Mutating a nanobody against a DegV family protein

The starting design is a nanobody (VHH) that sits against helices, strands and loops of a DegV family protein from a Dehalococcoidia bacterium. All structures and binding outcomes here are computed predictions, and none comes from an assay.

Target sequence: MAIKVVTDSGADLPAQLAEELGITVVPLYVRFGEEVYRDRVDISEDEFYRRLLHDPVHPSTTQPTPQDFADVYQKLSKEADGIISIHISR

Starting nanobody: EVQLQESGGGLVQAGGSLRLSCAASGSIAGYKFLGWYRQAPGKQREVVAVIKGGGTTIYVDSVKGRFTISRDNAKNTVYLQMNSLKPEDTAVYYCNVRPSYLDPNEEWGKGTLVTVSS

Structure prediction before any mutation:
């Protein structure tokens, strides 16, 4: 029996630890004005802070879509008997 | 849900100092992004300083060497020590906290006005 764990990148789990524990991380979206990035995929933490300090536009974040999670669940269901998902949203 | 209340603002002459406090209604010990922002009249809100969960601090260039951000987890309070104040520092100052730098569950205070006269 294999149980897969899924969380979003807002949980701030270090990438190396996520890999070691077999935890799948679904990226949050980060927006600077009209530009949208996926956290840890399109923009790093270092680049986020660089932009925060130098860009007059306050960045915003949004949760992954239900479809983003569904796509991950569908992929993982081929390997797992169950999925535990830990989301930051209330 | 953490509620935030800033205090310590006021009128000060150029060259003076103020210390802002941001009191949280609950524990901030697990928060990895604690920041001060400001909004001058007619301008957009901008970051001033951030203290990260590990204690690393970052500052916008215009305040480096003059402002110091700190936290006291036992008192659930974030501070901004502002020295060598300039008229261009006049703004409403807000604190902002997040469990992590991208967490959409951020909390903002109501703001405290700082006016620096020449």
């Amino acid at each position: 029996m294999a149980i897969k764990v899924v969380t979003d990148s807002g949980a701030d789990l270090p990438a190396q630890l996520a890999e070691e524990l077999g935890i799948t991380v679904v990226p949050l979206y980060v927006r600077f004005g009209e530009e949208v990035y996926r956290d840890r995929v399109d923009i790093s933490e270092d680049e986020f802070y660089r932009r925060l300090l130098h860009d007059p536009v306050h960045p915003s974040t949004t949760q992954p879509t239900p479809q983003d999670f569904a796509d991950v669940y569908q992929k993982l269901s081929k390997e797992a008997d169950g999925i535990i998902s830990i989301h930051i949203s209330r | 849900e953490v509620q935030l209340q800033e205090s310590g603002g006021g009128l000060v002459q150029a060259g003076g100092s103020l210390r802002l406090s941001c009191a949280a209604s609950g524990s901030i010990a697990g928060y990895k992004f604690l920041g001060w922002y400001r909004q001058a009249p007619g301008k957009q809100r901008e970051v001033v300083a951030v203290i990260k969960g590990g204690g690393t601090t970052i500052y916008v260039d215009s305040v480096k060497g003059r402002f110091t951000i700190s936290r006291d987890n036992a008192k659930n309070t974030v501070y901004l020590q502002m020295n060598s104040l300039k008229p261009e520092d006049t703004a409403v100052y807000y604190c902002n906290v997040r469990p992590s730098y991208l967490d959409p569950n951020e909390e903002w205070g109501k703001g405290t006005l700082v006016t620096v006269s020449s």

Numbering is sequential along each chain. The binder's Phe33, Val47, Lys52 and Ile58 cover a target helix bearing Tyr49, Leu52 and Leu53. Framework Tyr37 and Trp108 rest against target His58, and Lys32 in CDR1 forms a salt bridge with target Asp12. In CDR3, Ser100 meets the target's Gly10 and Asp12, Tyr101 and Leu102 gather around its Asp39 and Phe48, and Asp103 and Asn105 reach its Ile88. Each trial mutates the baseline, meaning the best design so far, and is judged against it.

1. What does K52P + Y101R + L102Y do? The modelled interaction gets weaker, and the baseline stays. Originally, Lys52 in CDR2 lies against target Tyr49, Tyr101 hydrogen-bonds to target Asp39, and Leu102 fits among the target's Val30, Asp39, Phe48 and Thr61. The variant cannot be placed reliably. Proline may distort CDR2, or tyrosine may crowd the leucine's site, but neither is tested alone.

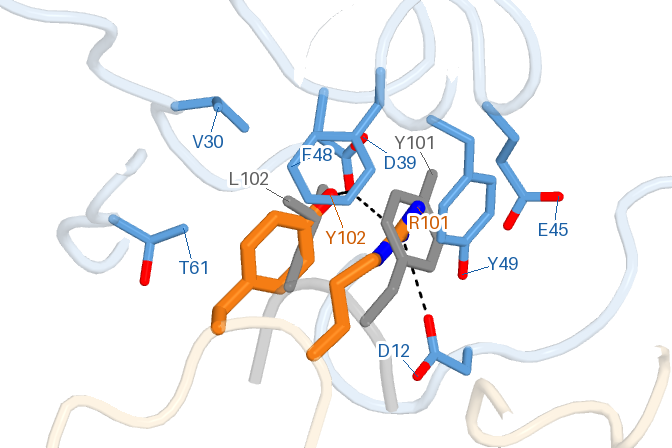
L102Y and Y101R near target Val30, Asp39 and Phe48, with old side chains gray, new ones orange and target residues blue. Dashes in these pictures mark polar contacts in a single prediction; the text follows the consensus of the predictions, so the two can differ.

2. How does K32Y + Y101M fare? It is predicted to impair binding and is dropped. The new contacts are uncertain, but tyrosine lacks the charge that pairs Lys32 with target Asp12. Methionine lacks both the hydroxyl that Tyr101 offers target Asp39 and the ring it lays against target Phe48 and Tyr49. Either loss could matter.

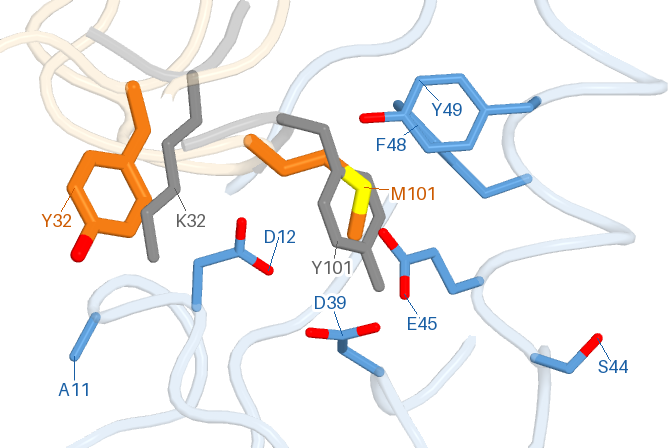
Y101M and K32Y beside target Asp12, Asp39, Phe48 and Tyr49.

3. What follows from Y59W + D103Y? Predicted binding is about the same, so the baseline is kept. Binder position 59 only grazes target Leu53 with either ring, and position 103 leans on target Ile88 as either aspartate or tyrosine. The larger side chains find no new partners.

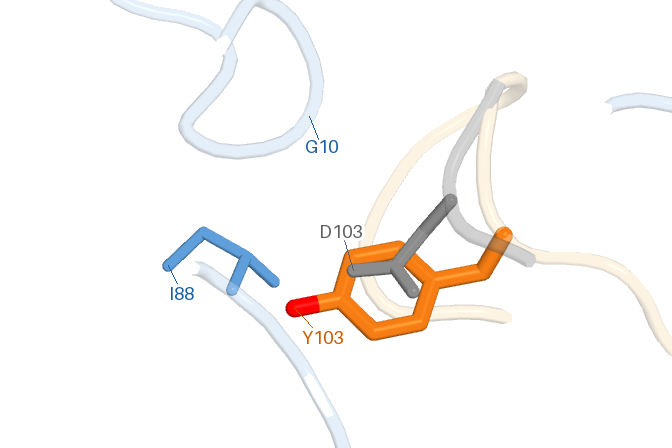
D103Y beside target Gly10 and Ile88.

4. Suppose CDR2 takes K52I + G55T + I58D: what happens? The result is a predicted loss, and the mutations are discarded. Gly55 has no lasting contact to lose, whereas Lys52 touches target Tyr49 and Ile58 covers target Tyr49 and Leu53. A short, charged aspartate may suit that hydrophobic surface poorly, though there is no dependable model of the variant to show it.

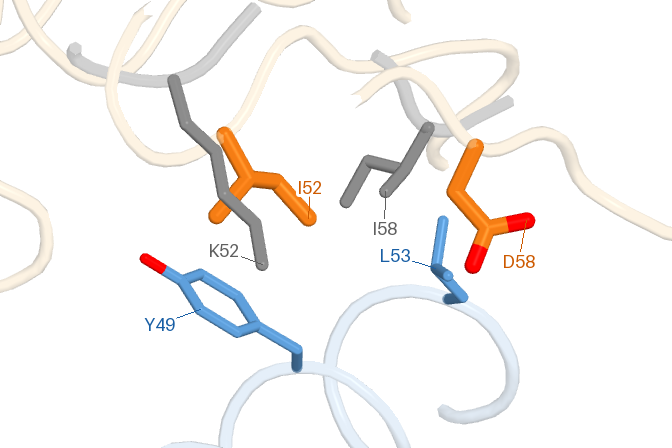
I58D and K52I with target Tyr49 and Leu53.

5. Where does K52I + S100L + L102I lead? The modelled interaction weakens, leaving the baseline in place. Besides altering the binder's contact with target Tyr49, this puts a greasy leucine where Ser100 sits by the acidic target Asp12, and reshapes the side chain facing target Val30 and Phe48. A polarity or shape mismatch is plausible, but the variant's position is unresolved.

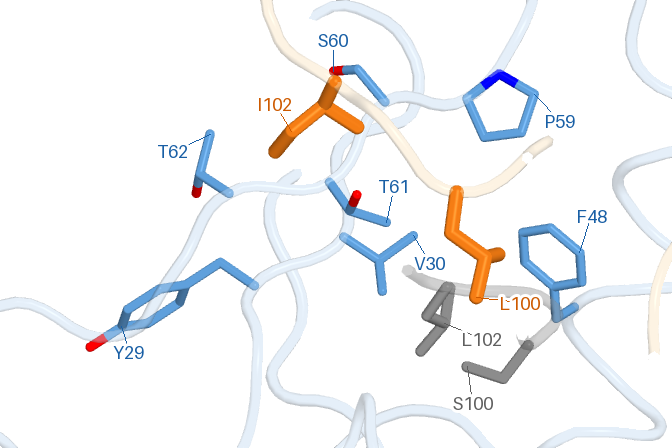
L102I and S100L, overlaid on the earlier design's pose, with target Val30, Phe48 and Thr61.

6. What is the effect of V50Y + P104F? Binding is predicted to suffer, and neither is kept. The binder's Val50 skims target Tyr49 and Leu52, while its Pro104 brushes target Leu28, Thr61, Gln63 and Ile88. Light contact need not mean room for an aromatic ring, and losing proline may loosen CDR3. Without a trustworthy structure, both remain guesses.

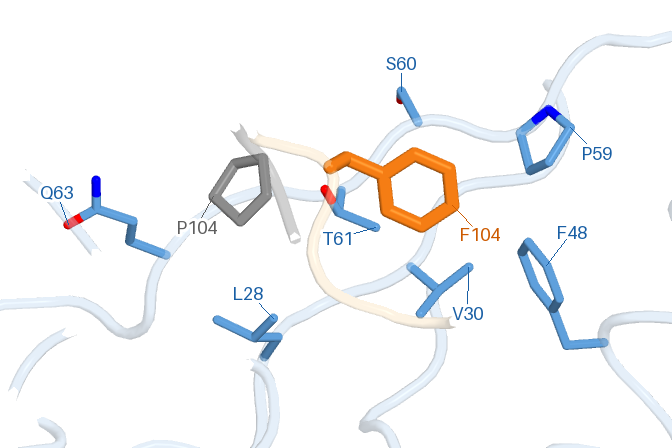
P104F, overlaid on the earlier design's pose, with target Leu28, Thr61 and Gln63.

7. How does the design respond to K52Y + R98E? It shows a predicted loss, so the baseline stands. Lys52 lies on target Tyr49, and Arg98 just reaches target Phe48 and His58. No clear arrangement emerges for the variant. Removing positive charges while adding a negative one may be unhelpful at a site with several acidic residues.

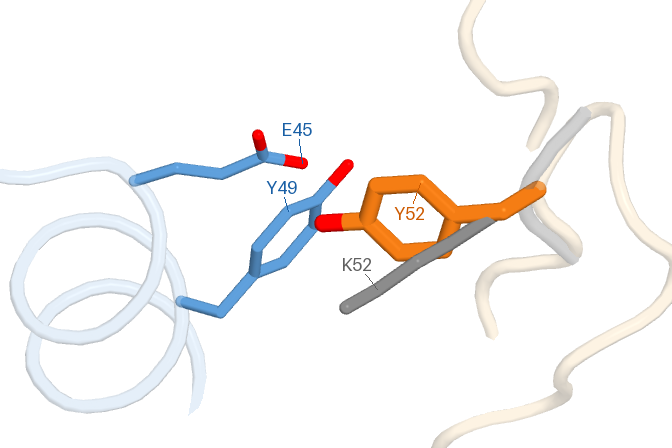
K52Y, overlaid on the earlier design's pose, with target Glu45 and Tyr49.

8. What about I58E + Y101R? The modelled interaction is essentially unchanged, and the pair is not adopted. Arg101 keeps the tyrosine's packing partners and forms salt bridges with target Asp39 and Glu45, but comes near the positive target Arg40. Glu58 retains target Leu53 and loses Tyr49. Elsewhere, Leu102 gains target Leu28, while Lys32 loses its salt bridge and Trp108 leaves target His58. The gains and losses appear to cancel.

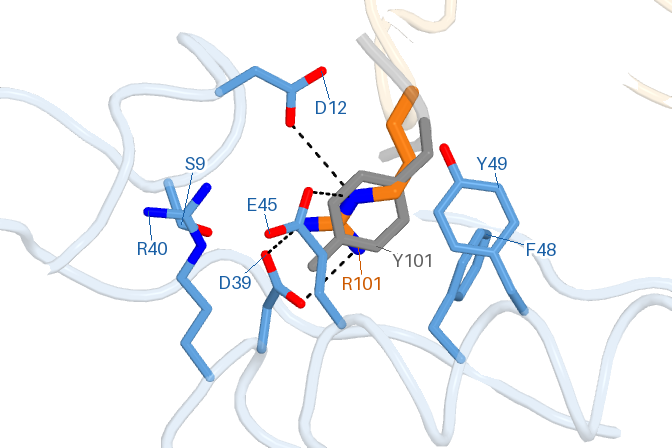
Y101R among target Asp39, Arg40, Glu45, Phe48 and Tyr49.

9. What does G55V + S100R bring? It is predicted to improve binding and becomes the baseline. Arg100 keeps the serine's hydrogen bond to the backbone of target Gly10 and extends its packing from Asp12 to Gly10 and Ala11. Pro104 settles onto target Thr61 and Thr62, and Leu102 gains target Leu28 while losing its backbone hydrogen bond to Thr61. Since position 55 still has no steady contact, the long arginine is the likelier contributor.

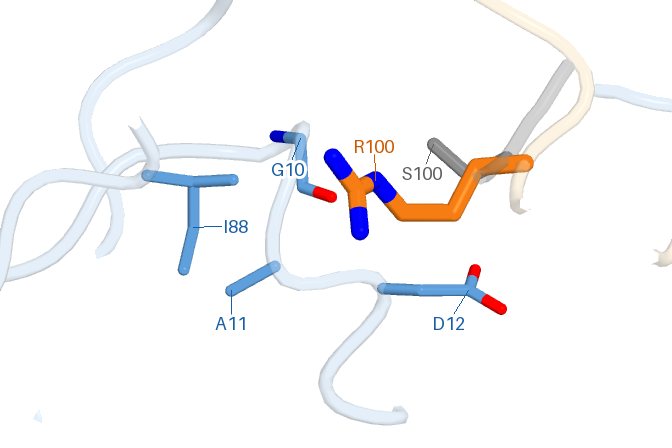
S100R with target Gly10, Ala11 and Asp12.

10. How does F33H + K52F compare? The modelled interaction gets weaker, and the pair is set aside. Phe52 rests on target Tyr49 as the lysine does. His33 adds a hydrogen bond to that tyrosine but gives up the phenylalanine's contact with target Leu52. The cost could lie in that lost packing or in removing the lysine's charge.

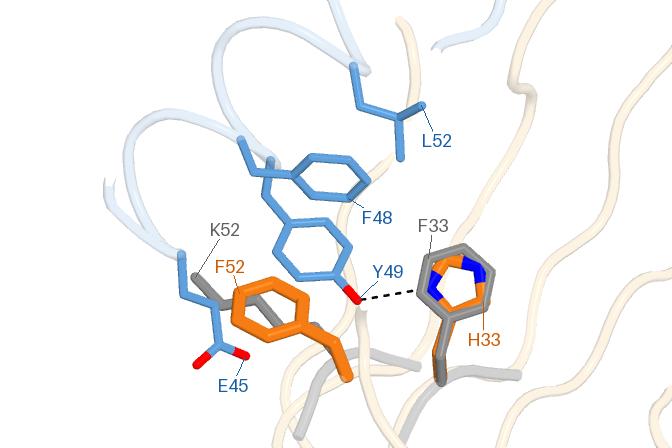
F33H and K52F with target Glu45, Tyr49 and Leu52.

11. What comes of K52N + R100H? There is a large predicted loss, and the baseline holds. Both replacements are shorter and largely uncharged, so they may fail to reproduce Lys52's contact with target Tyr49 and Arg100's reach along target Gly10 to Asp12. The variant's placement is too uncertain to confirm this.

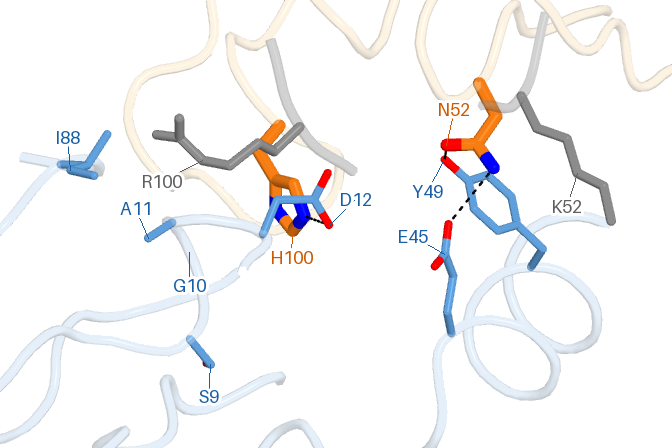
R100H and K52N with target Gly10, Asp12 and Tyr49.

12. What happens with R100S + D103Y? It is predicted to impair binding and is not retained. Ser100 touches only target Asp12, with no hydrogen bond to Gly10, while Tyr103 picks up target Ile88. Leu102 and Pro104 lose packing, although Leu102 regains its backbone bond and Lys52 pairs with target Asp46. Because D103Y belongs to a neutral pair in trial 3, losing the arginine is the more probable cause.

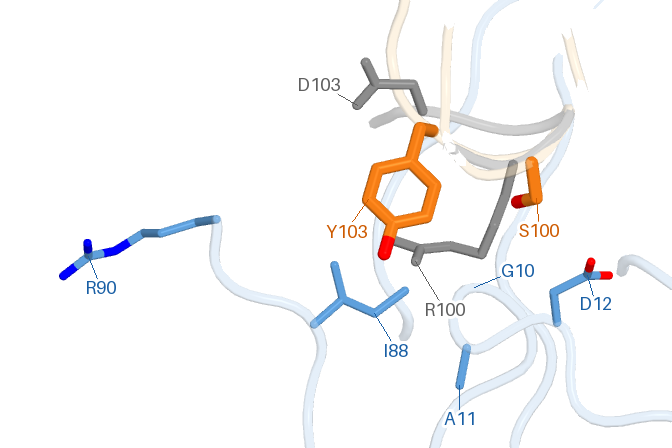
R100S and D103Y with target Gly10, Asp12, Ile88 and Arg90.

13. How does L102A + N105Y turn out? The modelled interaction gets stronger, and both mutations join the baseline. Ala102 keeps only target Thr61 from the leucine's broad set of neighbors. Where Asn105 simply rests on target Arg90, Tyr105 packs against and hydrogen-bonds to both Gln63 and Arg90, bonding to the latter through its backbone. Arg100 also gains a salt bridge with target Asp39 and a hydrogen bond to the target's Ser9 backbone, despite nearing Arg40. The small alanine may make room for this, but the two mutations' effects cannot be separated.

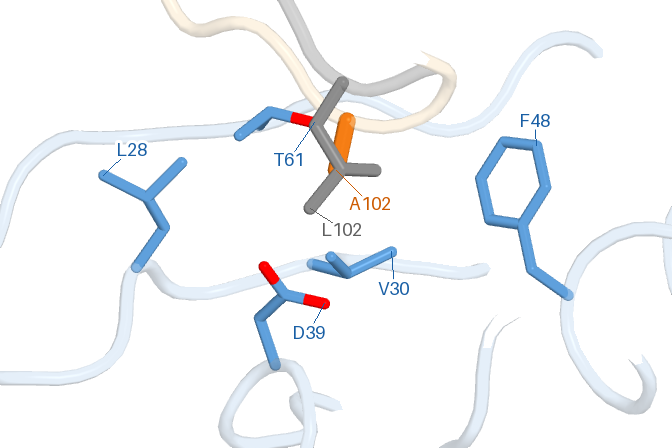
L102A with target Leu28, Val30, Asp39, Phe48 and Thr61.

14. What results from K52I + P99R + Y105N? Predicted binding falls sharply, so the baseline stays. Ile52 still touches target Tyr49, and Arg99 finds no steady partner where proline grazes target Arg90. Asn105 loses the tyrosine's hydrogen bonds and its packing on target Gln63, which looks like the main damage. Asp103 also loses a salt bridge with target Arg90, and Phe33 slips off target Leu52.

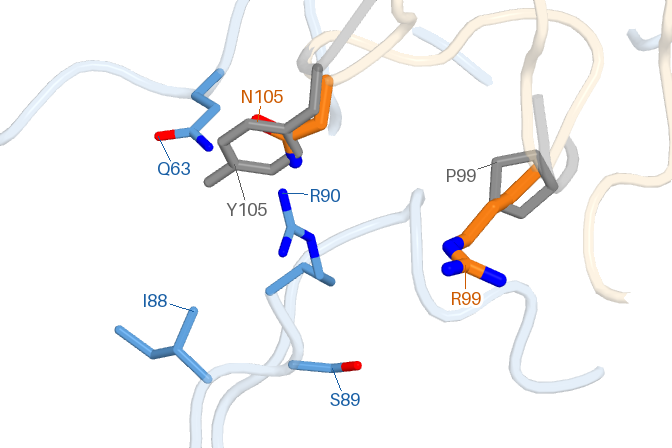
Y105N and P99R with target Gln63, Ile88, Ser89 and Arg90.

15. What does R100K + P104L do? The modelled interaction becomes much weaker, and neither is carried forward. Lys100 is still positive, yet lacks the arginine's salt bridges with target Asp12 and Asp39, and bonds to the target backbone at Gly10 instead of Ser9. Leu104 loses target Thr61, and Tyr105 loses its hydrogen bond to target Gln63. Arginine's broad, forked tip and proline's rigidity may both matter.

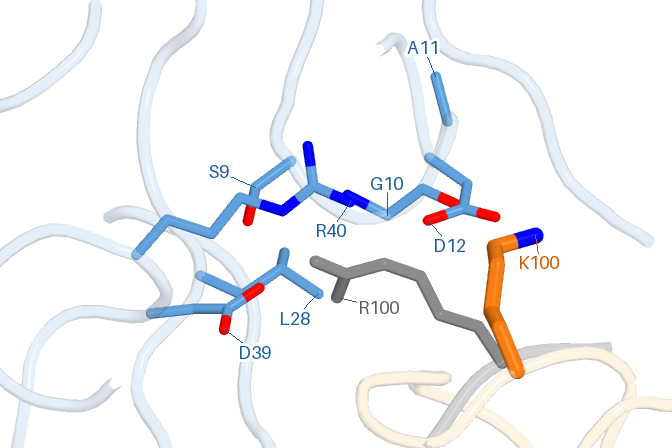
R100K with target Ser9, Gly10, Asp12 and Asp39.

16. Where does F33T + G53R + P99R lead? It gives a predicted gain, and all three enter the baseline. Gly53 hardly reaches target Tyr49, whereas Arg53 hydrogen-bonds to it through the binder backbone and forms salt bridges with target Glu45 and Asp46. Thr33 also bonds to target Tyr49, and Val50 takes over target Leu52 from binder positions 33 and 47. Arg98 gains a hydrogen bond to target His58, and target Arg90 trades its bonds to Asp103 and Tyr105 for a salt bridge with binder Glu1. Arg99 has no stable contact, so Arg53's charge pairing is the most direct explanation, though it is not isolated.

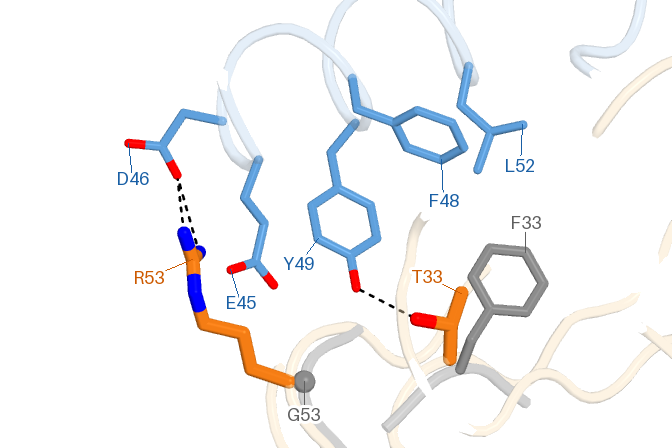
F33T and G53R with target Glu45, Asp46, Tyr49 and Leu52.

17. How does Y101R + Y105N fare? It is predicted to impair binding greatly and is dropped. In the baseline, Tyr101 bonds to target Asp39 and lies against Glu45, Phe48 and Tyr49, while Tyr105 bonds to target Gln63 and lies against Ser89 and Arg90. The variant has no reliable pose. Trial 14 casts suspicion on Y105N, and Arg101, tolerated in trial 8, might now compete with Arg100 for target Asp39.

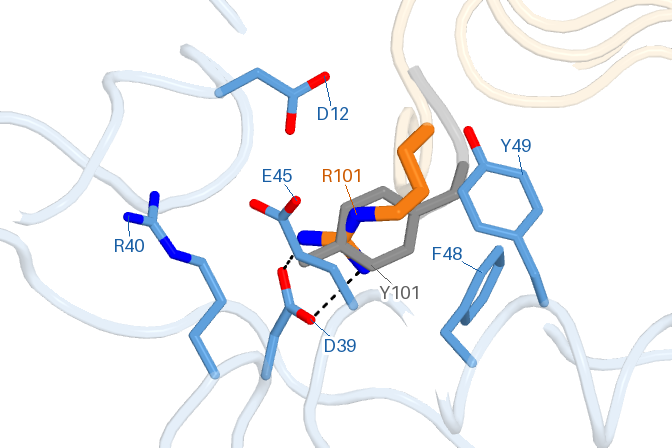
Y101R with target Asp12, Asp39, Arg40 and Glu45.

18. And what of Y101R + P104V + Y105S? The predicted loss is again large, and the baseline remains. The same tyrosines go, along with the proline seated on target Leu28, Thr61, Thr62 and Gln63. Serine is probably too short to stand in for Tyr105, but the new contacts cannot be established, nor the blame divided.

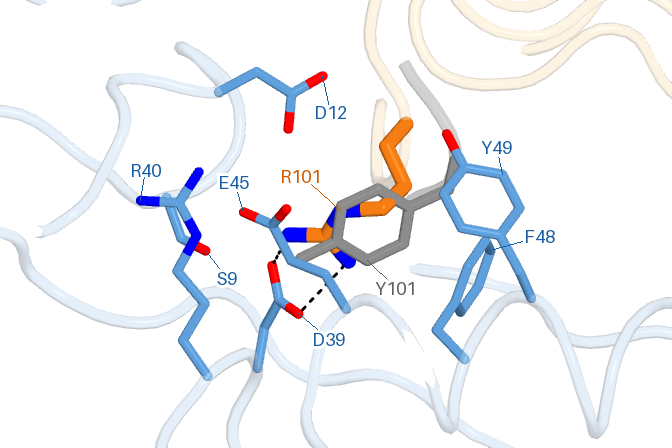
Y101R with target Ser9, Asp39, Arg40 and Phe48.

19. What follows from D103I + P104L? The modelled interaction gets far weaker, and the baseline is kept. Asp103 bonds to target Thr61 through its backbone, which isoleucine could in principle also do. Branching there, together with the loss of the well-packed Pro104, may reshape CDR3, although no credible complex is available to check.

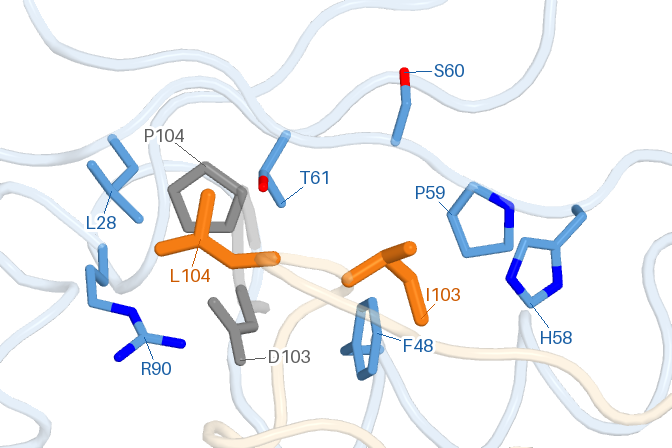
D103I and P104L with target Leu28, Phe48, Thr61 and Arg90.

The best design overall is that of trial 16, carrying F33T + G53R + G55V + P99R + S100R + L102A + N105Y. It is predicted to bind far better than the start, and its interface is modelled with confidence.

Final nanobody: EVQLQESGGGLVQAGGSLRLSCAASGSIAGYKTLGWYRQAPGKQREVVAVIKRGVTTIYVDSVKGRFTISRDNAKNTVYLQMNSLKPEDTAVYYCNVRRRYADPYEEWGKGTLVTVSS

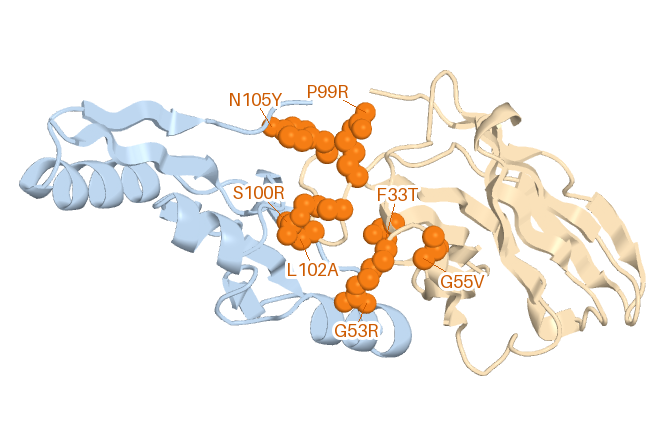
The whole final complex, with the target pale blue, the binder pale orange and side chains that differ from the start as orange spheres.

Against this target, the predictions favor arginines that reach acidic patches: binder Arg100 for target Asp12 and Asp39, and binder Arg53 for target Glu45 and Asp46. They favor tyrosines that both pack and hydrogen-bond, with Tyr101 by target Asp39 and Phe48 and Tyr105 by target Gln63 and Arg90. Between these, a small Ala102 suffices, and Pro104 fits against the target's Thr61 and Thr62 strand. The binder's Val47, Val50 and Ile58 give target Leu52 and Leu53 hydrophobic cover, Thr33 and Lys52 engage target Tyr49, and Tyr37 and Trp108 supply aromatic contact for target His58. Val55 and Arg99 may simply be passengers.

The predictions disfavor shortening binder Arg100, even to lysine, and swapping Tyr105 for a small polar residue. Every variant that replaces Lys52 or Pro104 also loses predicted binding, and no replacement of Tyr101 comes with a gain. Since all mutations are tried in combination, these preferences for individual positions remain inferences.